# Side-chain swaps in a nanobody against a uracil-DNA glycosylase-like protein

A loop tryptophan is the most distinctive residue of this site on a bacterial uracil-DNA glycosylase-like domain-containing protein. Around it lie a helix near the N-terminus, the loop that follows it, and a second helix bearing both acidic and basic side chains.

Target sequence: MPELFVKQLASYHAPGVFNPWSETDPQNDRGPQGPQIRRAQLQQYLAERIGKAKLLLVAEAIGYQGGHFSGIPMTSERLLLGGLKGKGILPEHAIAGITPQRTSREEVRRDGFTEPTATIVWGFFADNAQDPRSFVLWNAFPWHPYKPAAGLLSNRTPSDEELMDGHRVLHRMIELGSFTRIVAVGKKSASQLATLGIAACEVRHPANGGAGLFRRQMAELLKGV

Starting nanobody: QVQLVESGGGLVQAGGSLRLSCAASGYTIELLDMGWYRQAPGKERELVAGISGDDGSTYYADSVKGRFTISRDNAKNTVYLQMNSLKPEDTAVYYCAAKGIFSRTYNYWGQGTQVTVSS

The predicted pose of the binder on its target:
Amino acid sequence: MPELFVKQLASYHAPGVFNPWSETDPQNDRGPQGPQIRRAQLQQYLAERIGKAKLLLVAEAIGYQGGHFSGIPMTSERLLLGGLKGKGILPEHAIAGITPQRTSREEVRRDGFTEPTATIVWGFFADNAQDPRSFVLWNAFPWHPYKPAAGLLSNRTPSDEELMDGHRVLHRMIELGSFTRIVAVGKKSASQLATLGIAACEVRHPANGGAGLFRRQMAELLKGV
Amino acid sequence: QVQLVESGGGLVQAGGSLRLSCAASGYTIELLDMGWYRQAPGKERELVAGISGDDGSTYYADSVKGRFTISRDNAKNTVYLQMNSLKPEDTAVYYCAAKGIFSRTYNYWGQGTQVTVSS
């Protein structure tokens, strides 16, 4: 059941890690309901996909531009608020069974944060007329690692120990789903999955000029589905 | 926020038995790994027994295997430590502890309950 899985995710705590599903961001959340809203959004996202989606895409970790405020991996709040309609990406592509709610304060970013990698990934599936329920987006470390000295609007690479915590979650995600193809988004994700003995297809991470190659590799991968 | 309250400690003669209870609130214990730690005077806190939230599997320190049993009652949201064949070296403050099933370290602790085993 996705509800139990999300509650288990919410119980994680570690230094220098923000848990979107149990913690309020005291500086940047609108109010104390942020964790509740983010849990409901992830629960609905997974409920619409688990048992149906055959494709799992795994990136490295949640950032503040994505899942920190949305509660959904590789999914920006701007997407959920309708701010990517001009790119053909609609809020109902992510979740349809509930109305998305904003968790971040407008003073921080008026239209919500956007994550360029997430926008390219969602845009690819929209441009290729893929059923948005045919895939799950995930992270090898499914919480937000931040730099304590820089505050919650920062990102860092998860440590090897943190990645091991995330690997236990990924194993559970794979058990919950019926995935026939796992895609590693970038070399770091590919190395992490290989360490777990999980067979995955590597695609170029869209960042740093990689968007074109990402799209071509994903298009080729979808031909084999 | 998880809160843990221990009870059942006390003074007992060697060879006797005690049952410790840990009532949890804030989360259901099915979402948590639960454990009992103990700390004797001058010693570091050590894990004595543990029970996993997801599958109920148990752990025991070698010094207590066969004598101590950890169990849980999900309806009462309570974890127990049944301590049999008690020895003077079991004398310690016993702490209930909890963590999320994906966390590596225990984040929630009770106040502790004293167990004293007289020779």

Residues are numbered sequentially along each chain, without an antibody numbering scheme. All structures and binding effects here are predictions, and none is an experimental finding.

The nanobody starts with CDR3 across the site, placing its Phe102 against the target's tryptophan, Trp143. CDR1 meets target Lys7 and Ser11, while Asp54 of CDR2 pairs with target Arg172. Each mutant is built on and compared with the baseline, meaning the best design so far.

## I101W and S103F

In CDR3, Ile101 rests on target Gln8 and hydrogen-bonds through its backbone to Arg168, while Ser103 touches target Tyr12 and bonds to the His13 backbone. Under I101W and S103F, predicted affinity moves sharply downward. No reliable bound structure emerges. Two large rings may crowd the loop, though their effects cannot be separated.

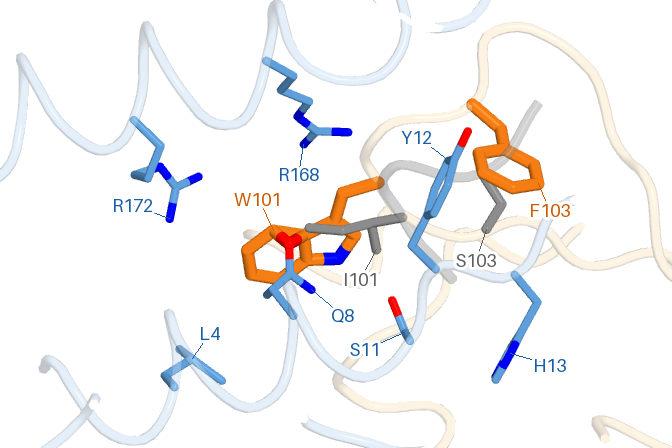
I101W and S103F, with old side chains in gray, new ones in orange, and target residues including Gln8, Tyr12 and His13 in blue. These views use one predicted model apiece and draw its polar contacts as dashes; the description keeps to bonds found in a majority of the models.

## L31F and F102V

Leu31 of CDR1 touches target Lys7, and Phe102 of CDR3 sits among target Gln8, Trp143, Arg168 and Val169. The pair L31F and F102V is worth a look, because it is predicted to impair binding severely. The mutant cannot be placed with confidence. Valine is plausibly too short to replace the ring, although Phe31 may also contribute.

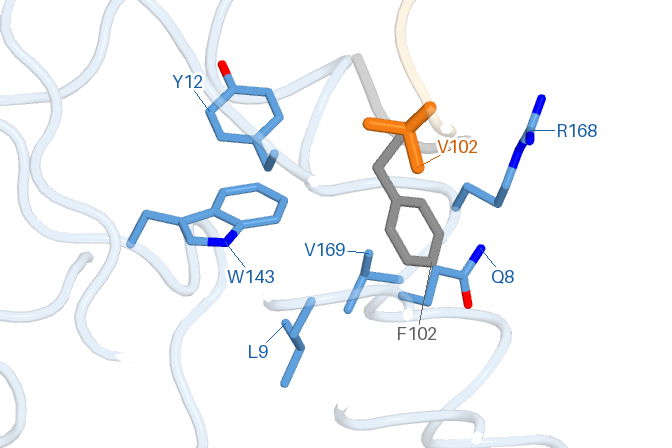
F102V among target Gln8, Trp143, Arg168 and Val169.

## G100S

Gly100 of CDR3 only grazes target Ser11. If the binder is given G100S, it is expected to bind the target better, and this mutant becomes the baseline.

Ser100 hydrogen-bonds to target Ser11 and lies against both Ser11 and Tyr12. Elsewhere, binder Tyr27 bonds to the target's Lys7 backbone, and binder Phe102 and Arg104 reach target Leu9 and Met164, respectively, though Ser103 loses its hydrogen bond. Serine probably fills a small gap, and it may also steady a loop that glycine leaves flexible.

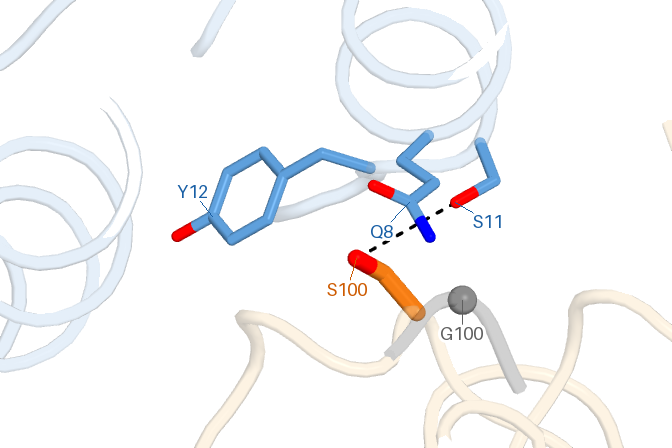
G100S beside target Gln8, Ser11 and Tyr12.

## D54V and S100Q

Asp54 of CDR2 forms a salt bridge with target Arg172, and binder Ser100 engages target Ser11 and Tyr12. The binder is modified through D54V and S100Q, and its computed affinity falls steeply.

Val54 lies against target Arg168 and His171, and Gln100 against target Gln8 and Ser11, without serine's hydrogen bond. A new salt bridge from binder Asp33 to target Arg168 apparently fails to make up for the lost polar contacts.

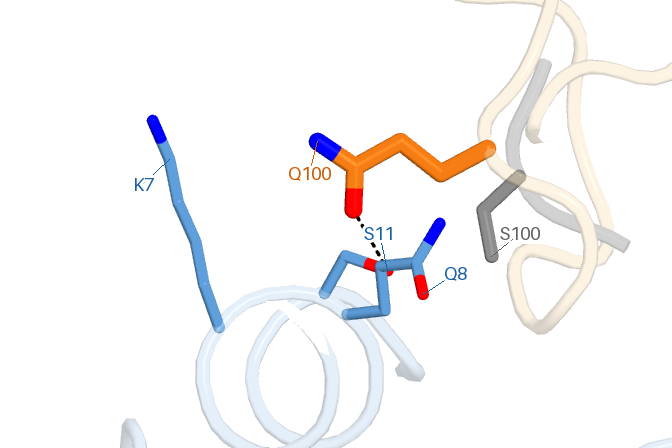
S100Q near target Lys7, Gln8 and Ser11, with the old binder superimposed on the new pose.

## S103R and Y108A

In CDR3, Ser103 leans on target Tyr12, and Tyr108 on target His13. With S103R and Y108A, the modelled complex holds together more tightly than the baseline, so both swaps are carried forward.

Arg103 keeps the Tyr12 contact, reaches target Asp165 and bonds to the His13 backbone. Ala108 makes no lasting contact, but binder Gln1 and Tyr27 now meet His13. Meanwhile, Tyr27 lets go of target Lys7, and Ser100 of target Ser11. A long, positive side chain near Asp165 could explain the gain, though neither swap is tested alone.

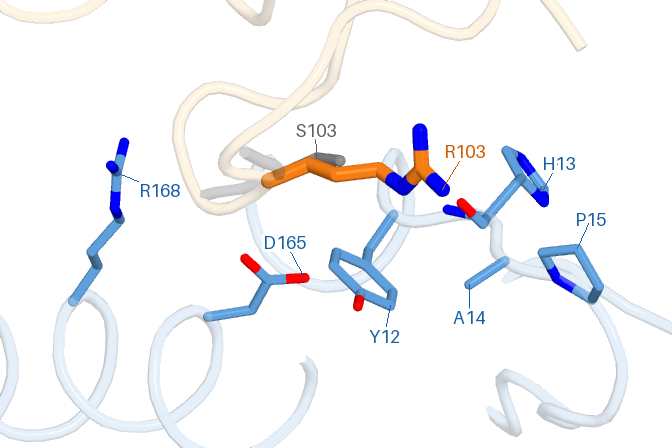
S103R with target Tyr12, His13, Asp165 and Arg168.

## K99W and S100L

Lys99 of CDR3 lies near another positive charge, target Arg168, while binder Ser100 touches target Tyr12. Under K99W and S100L, predicted affinity drops a long way. No dependable arrangement of the complex is found. Any relief from charge repulsion may be outweighed by the bulk added at adjacent positions.

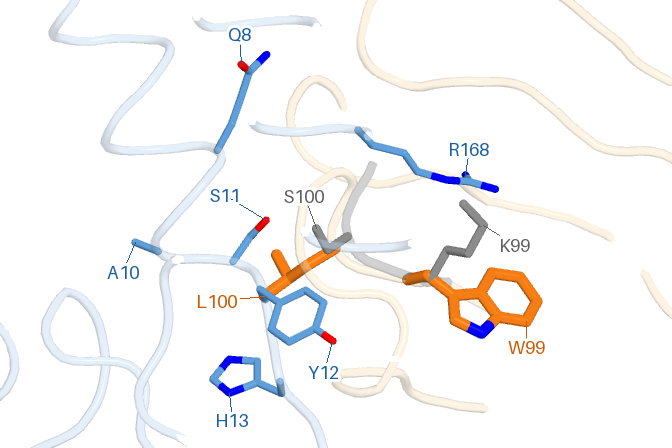
K99W and S100L overlaid on the earlier pose, near target Ser11, Tyr12 and Arg168.

## S100D and R103S

Binder Ser100 and Arg103 both touch target Tyr12, and the arginine also reaches Asp165 and the His13 backbone. S100D with R103S deserves a look, because it impairs predicted binding.

The nanobody shifts on the target. Asp100 hydrogen-bonds to target Gln8, Ser103 merely brushes target Ser11, and binder Gln1 and Tyr27 leave His13. New contacts, including binder Asp33 with target Arg168, seem insufficient compensation. Arg103 may help hold the earlier orientation, but the added aspartate could also drive the shift.

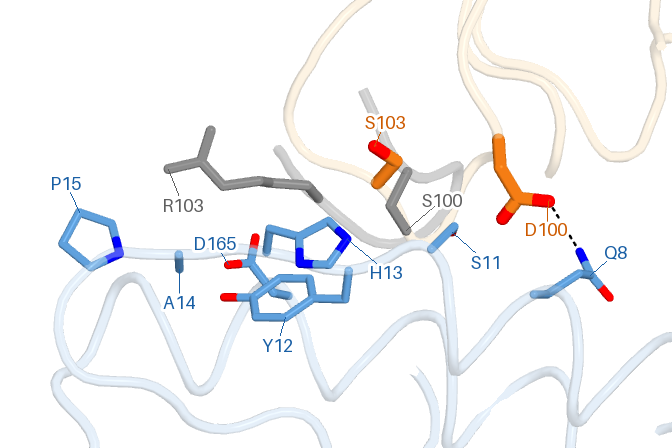
S100D and R103S with target Gln8, Ser11, Tyr12, His13 and Asp165.

## Y27K and L31I

In CDR1, Tyr27 touches target Ser11 and hydrogen-bonds to His13, while Leu31 lies against target Lys7 and Gln8. Given Y27K and L31I, the binder is predicted to bind better, and both swaps join the baseline.

Lys27 retains the His13 bond, and Ile31 retains the Lys7 contact. Neither gains a partner, so the contacts do not explain the improvement.

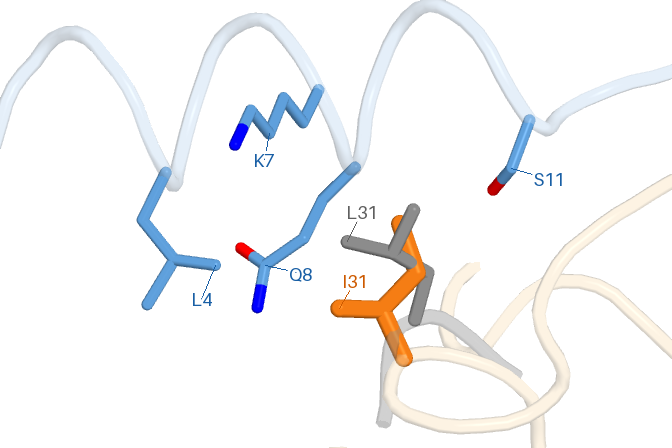
L31I near target Leu4, Lys7, Gln8 and Ser11.

## D54Q and F102Q

Binder Asp54 pairs with target Arg172, and Phe102 now occupies a pocket formed by target Phe5, Gln8, Leu9, Trp143, Arg168 and Val169. Modified through D54Q and F102Q, the binder loses much of its predicted affinity. Its placement becomes uncertain. Removing a salt bridge and putting an amide in a largely nonpolar pocket are both plausible costs.

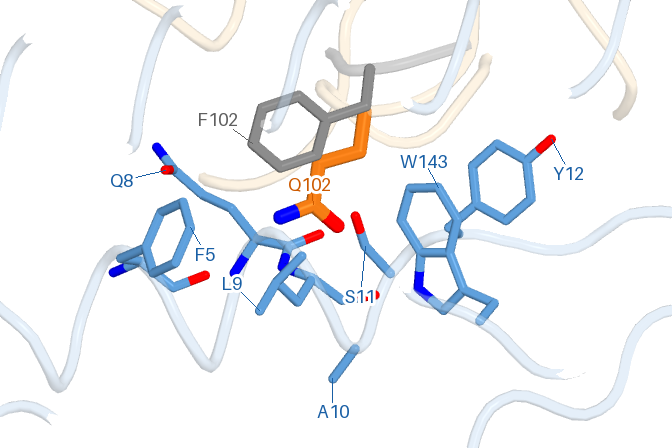
F102Q superimposed on the earlier pose, with target Phe5, Gln8, Leu9 and Trp143.

## S100N and F102W

In CDR3, Ser100 rests on target Tyr12, and Phe102 fills the pocket beside target Trp143. The complex carrying S100N and F102W is computed to be far less tight than the baseline.

Asn100 hydrogen-bonds to target Ser11. Trp102 stays in the pocket, loses Leu9, adds target Tyr12 and Arg172, and forms hydrogen bonds with Gln8 and Arg168. However, binder Arg104 and Asn107 lose their bonds to target Asp165 and His13, respectively. The larger residues may displace the rest of the loop, so richer local contacts need not mean a better interface.

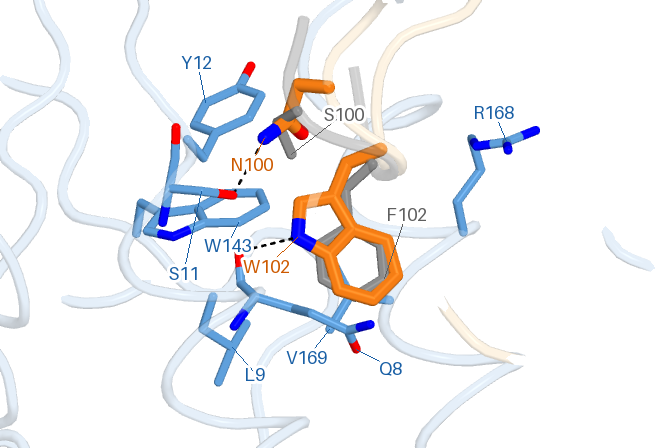
S100N and F102W among target Gln8, Ser11, Tyr12, Trp143 and Arg168.

## I101F and F102S

Binder Ile101 touches target Gln8, next to Phe102 in its pocket. Under I101F and F102S, modelled affinity moves far downward. No trustworthy complex results. Serine probably leaves the pocket mostly empty, and a ring one position earlier does not appear to substitute.

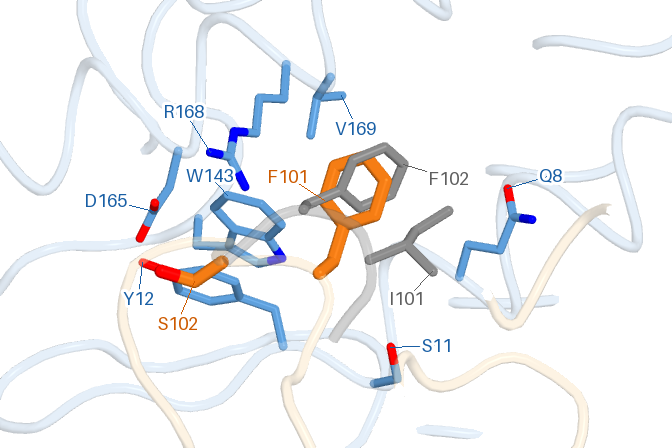
I101F and F102S placed on the earlier pose, near target Gln8, Trp143 and Val169.

## I101V and F102L

Binder Ile101 and Phe102 both meet target Gln8, with the ring extending to Leu9 and Trp143. The conservative pair I101V and F102L merits a look, because it greatly impairs predicted binding. The bound geometry is unresolved. Both residues remain hydrophobic, which suggests that size and shape also matter at one or both positions.

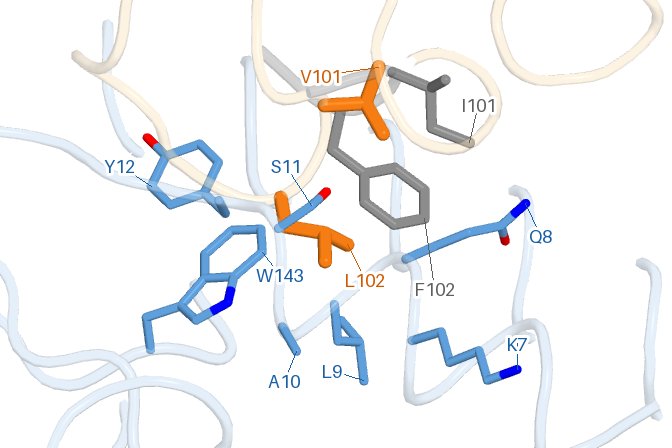
I101V and F102L overlaid on the earlier pose, with target Gln8, Leu9 and Trp143.

## R103E

In the current baseline, Arg103 of CDR3 lies on target Tyr12, bonds to the His13 backbone, and uses its own backbone to bond to target Arg168. If the binder is given R103E, it is expected to bind far worse.

Glu103 keeps the Tyr12 and His13 contacts. Some contacts form elsewhere, but binder Lys27, Ser100 and Phe102 lose target His13, Tyr12 and Phe5, respectively. This single swap shows that position 103 matters in the prediction. Charge is the likely reason, since glutamate could be repelled by nearby target Asp165.

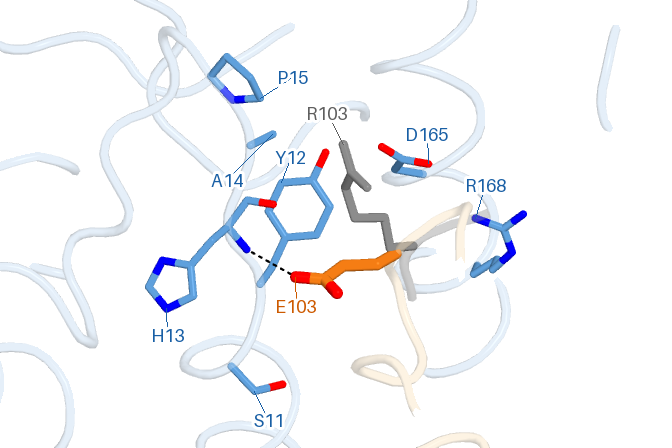
R103E beside target Tyr12, His13, Asp165 and Arg168.

## K27L and F102Q

Lys27 of CDR1 hydrogen-bonds to target His13, and binder Phe102 sits against target Trp143 and its neighbours. The binder is altered through K27L and F102Q, and its predicted affinity falls heavily. No clear binding mode appears. Leucine's side chain cannot hydrogen-bond, and glutamine again seems a poor match for the pocket.

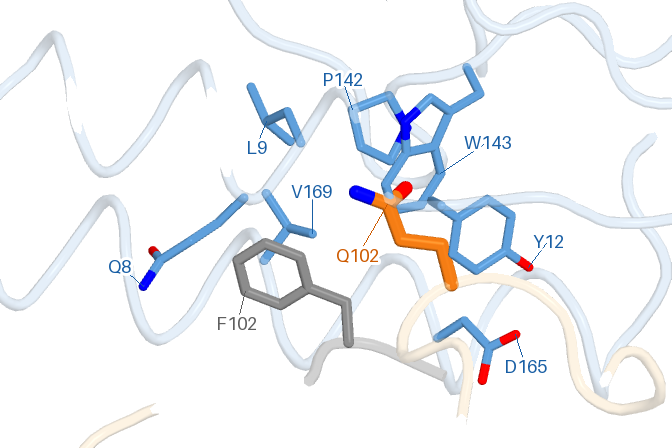
F102Q set onto the earlier pose, among target Leu9, Tyr12, Trp143 and Val169.

## K27H

Binder Lys27 meets the target through its hydrogen bond to His13. The modelled complex with the K27H mutant is about as tight as the baseline, which keeps lysine. His27 preserves the bond and also touches target Ser11. A polar partner for His13 may be enough here, without a full positive charge.

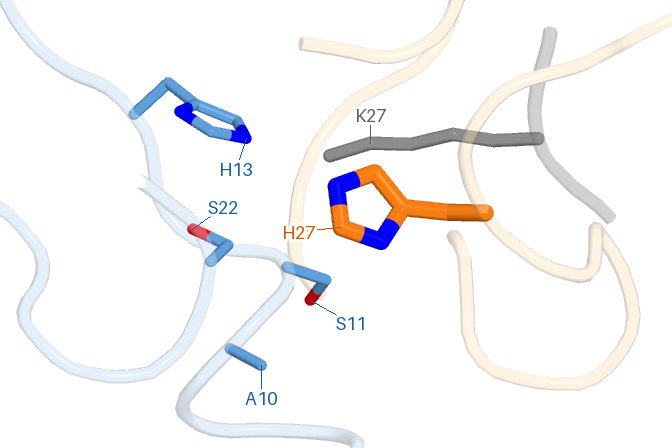
K27H near target Ser11 and His13.

## K99Y and F102Y

In CDR3, Lys99 sits close to target Arg168, and Phe102 nestles against target Phe5, Leu9 and Trp143. Under K99Y and F102Y, computed affinity declines sharply. The mutant has no well-defined position on the target. Burying a hydroxyl in the pocket could be costly, but Tyr99 may share the responsibility.

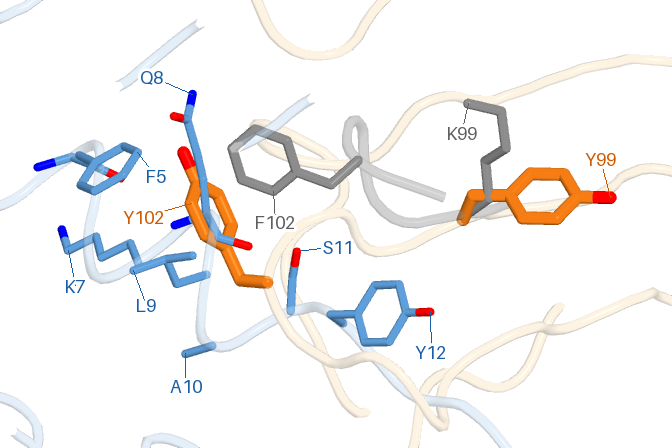
K99Y and F102Y superimposed on the earlier pose, near target Phe5, Gln8, Leu9 and Tyr12.

## L32K and S100A

Leu32 of CDR1 scarcely reaches target Ser11, and Ser100 of CDR3 touches target Tyr12. L32K with S100A is worth examining, because it is predicted to weaken binding greatly. There are no reliable contacts to explain why. Leu32 might support the binder's own loops, or the serine hydroxyl might help shape CDR3.

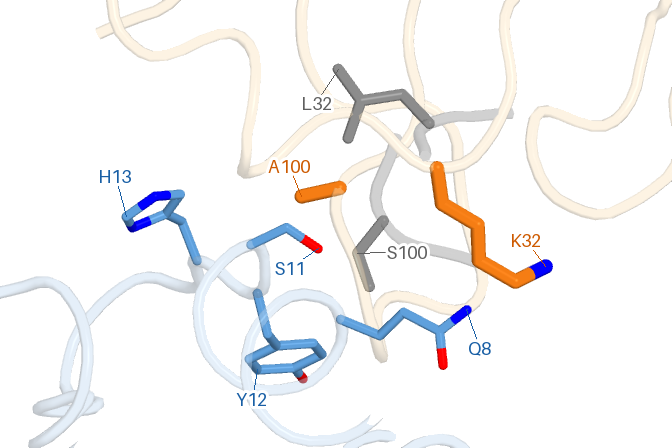
L32K and S100A overlaid on the earlier pose, with target Gln8, Ser11, Tyr12 and His13.

## The design with Y27K, L31I, G100S, S103R and Y108A

The best design overall carries these five swaps. It is predicted to bind far better than the starting nanobody, and its interface is modelled with confidence.

Final sequence: QVQLVESGGGLVQAGGSLRLSCAASGKTIEILDMGWYRQAPGKERELVAGISGDDGSTYYADSVKGRFTISRDNAKNTVYLQMNSLKPEDTAVYYCAAKSIFRRTYNAWGQGTQVTVSS

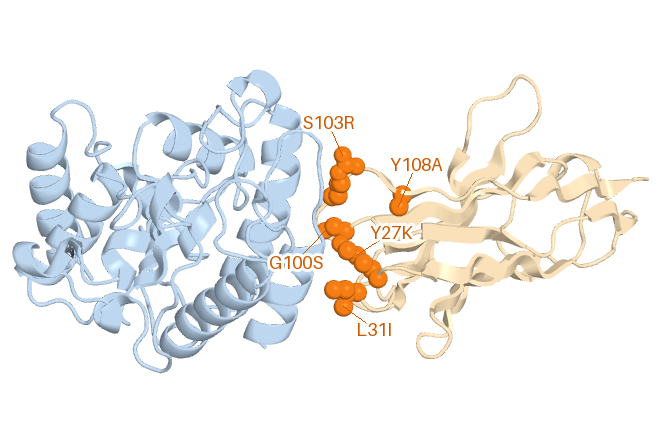
The whole final complex, with the target in pale blue, the binder in pale orange and the side chains that differ from the start as orange spheres.

## What this target wants from a binder

The predictions favor an interface carried by CDR3, with phenylalanine at binder position 102 in the pocket lined by target Phe5, Leu9, Trp143 and Val169. Every mutant replacing it fares far worse, whether the substitute is aliphatic, polar or another aromatic, although each also carries a second swap.

Around that ring, they favor a small serine at 100, isoleucine at 101 against target Gln8, and arginine at 103 along target Tyr12 and the His13 backbone. Single swaps support serine over glycine at 100 and arginine over glutamate at 103. Binder Arg104 extends the interface to target Met164 and Asp165, and Asn107 bonds to the target's His13 backbone.

At the edges, the favored design offers target His13 a hydrogen-bonding partner at position 27, where lysine and histidine serve about equally. It also sets Ile31 against target Lys7 and keeps Asp54 paired with target Arg172. The predictions argue against glutamate at 103 and, on the less direct evidence of paired swaps, against replacing Phe102, giving up the Asp54 salt bridge or adding bulk at positions 99 to 101.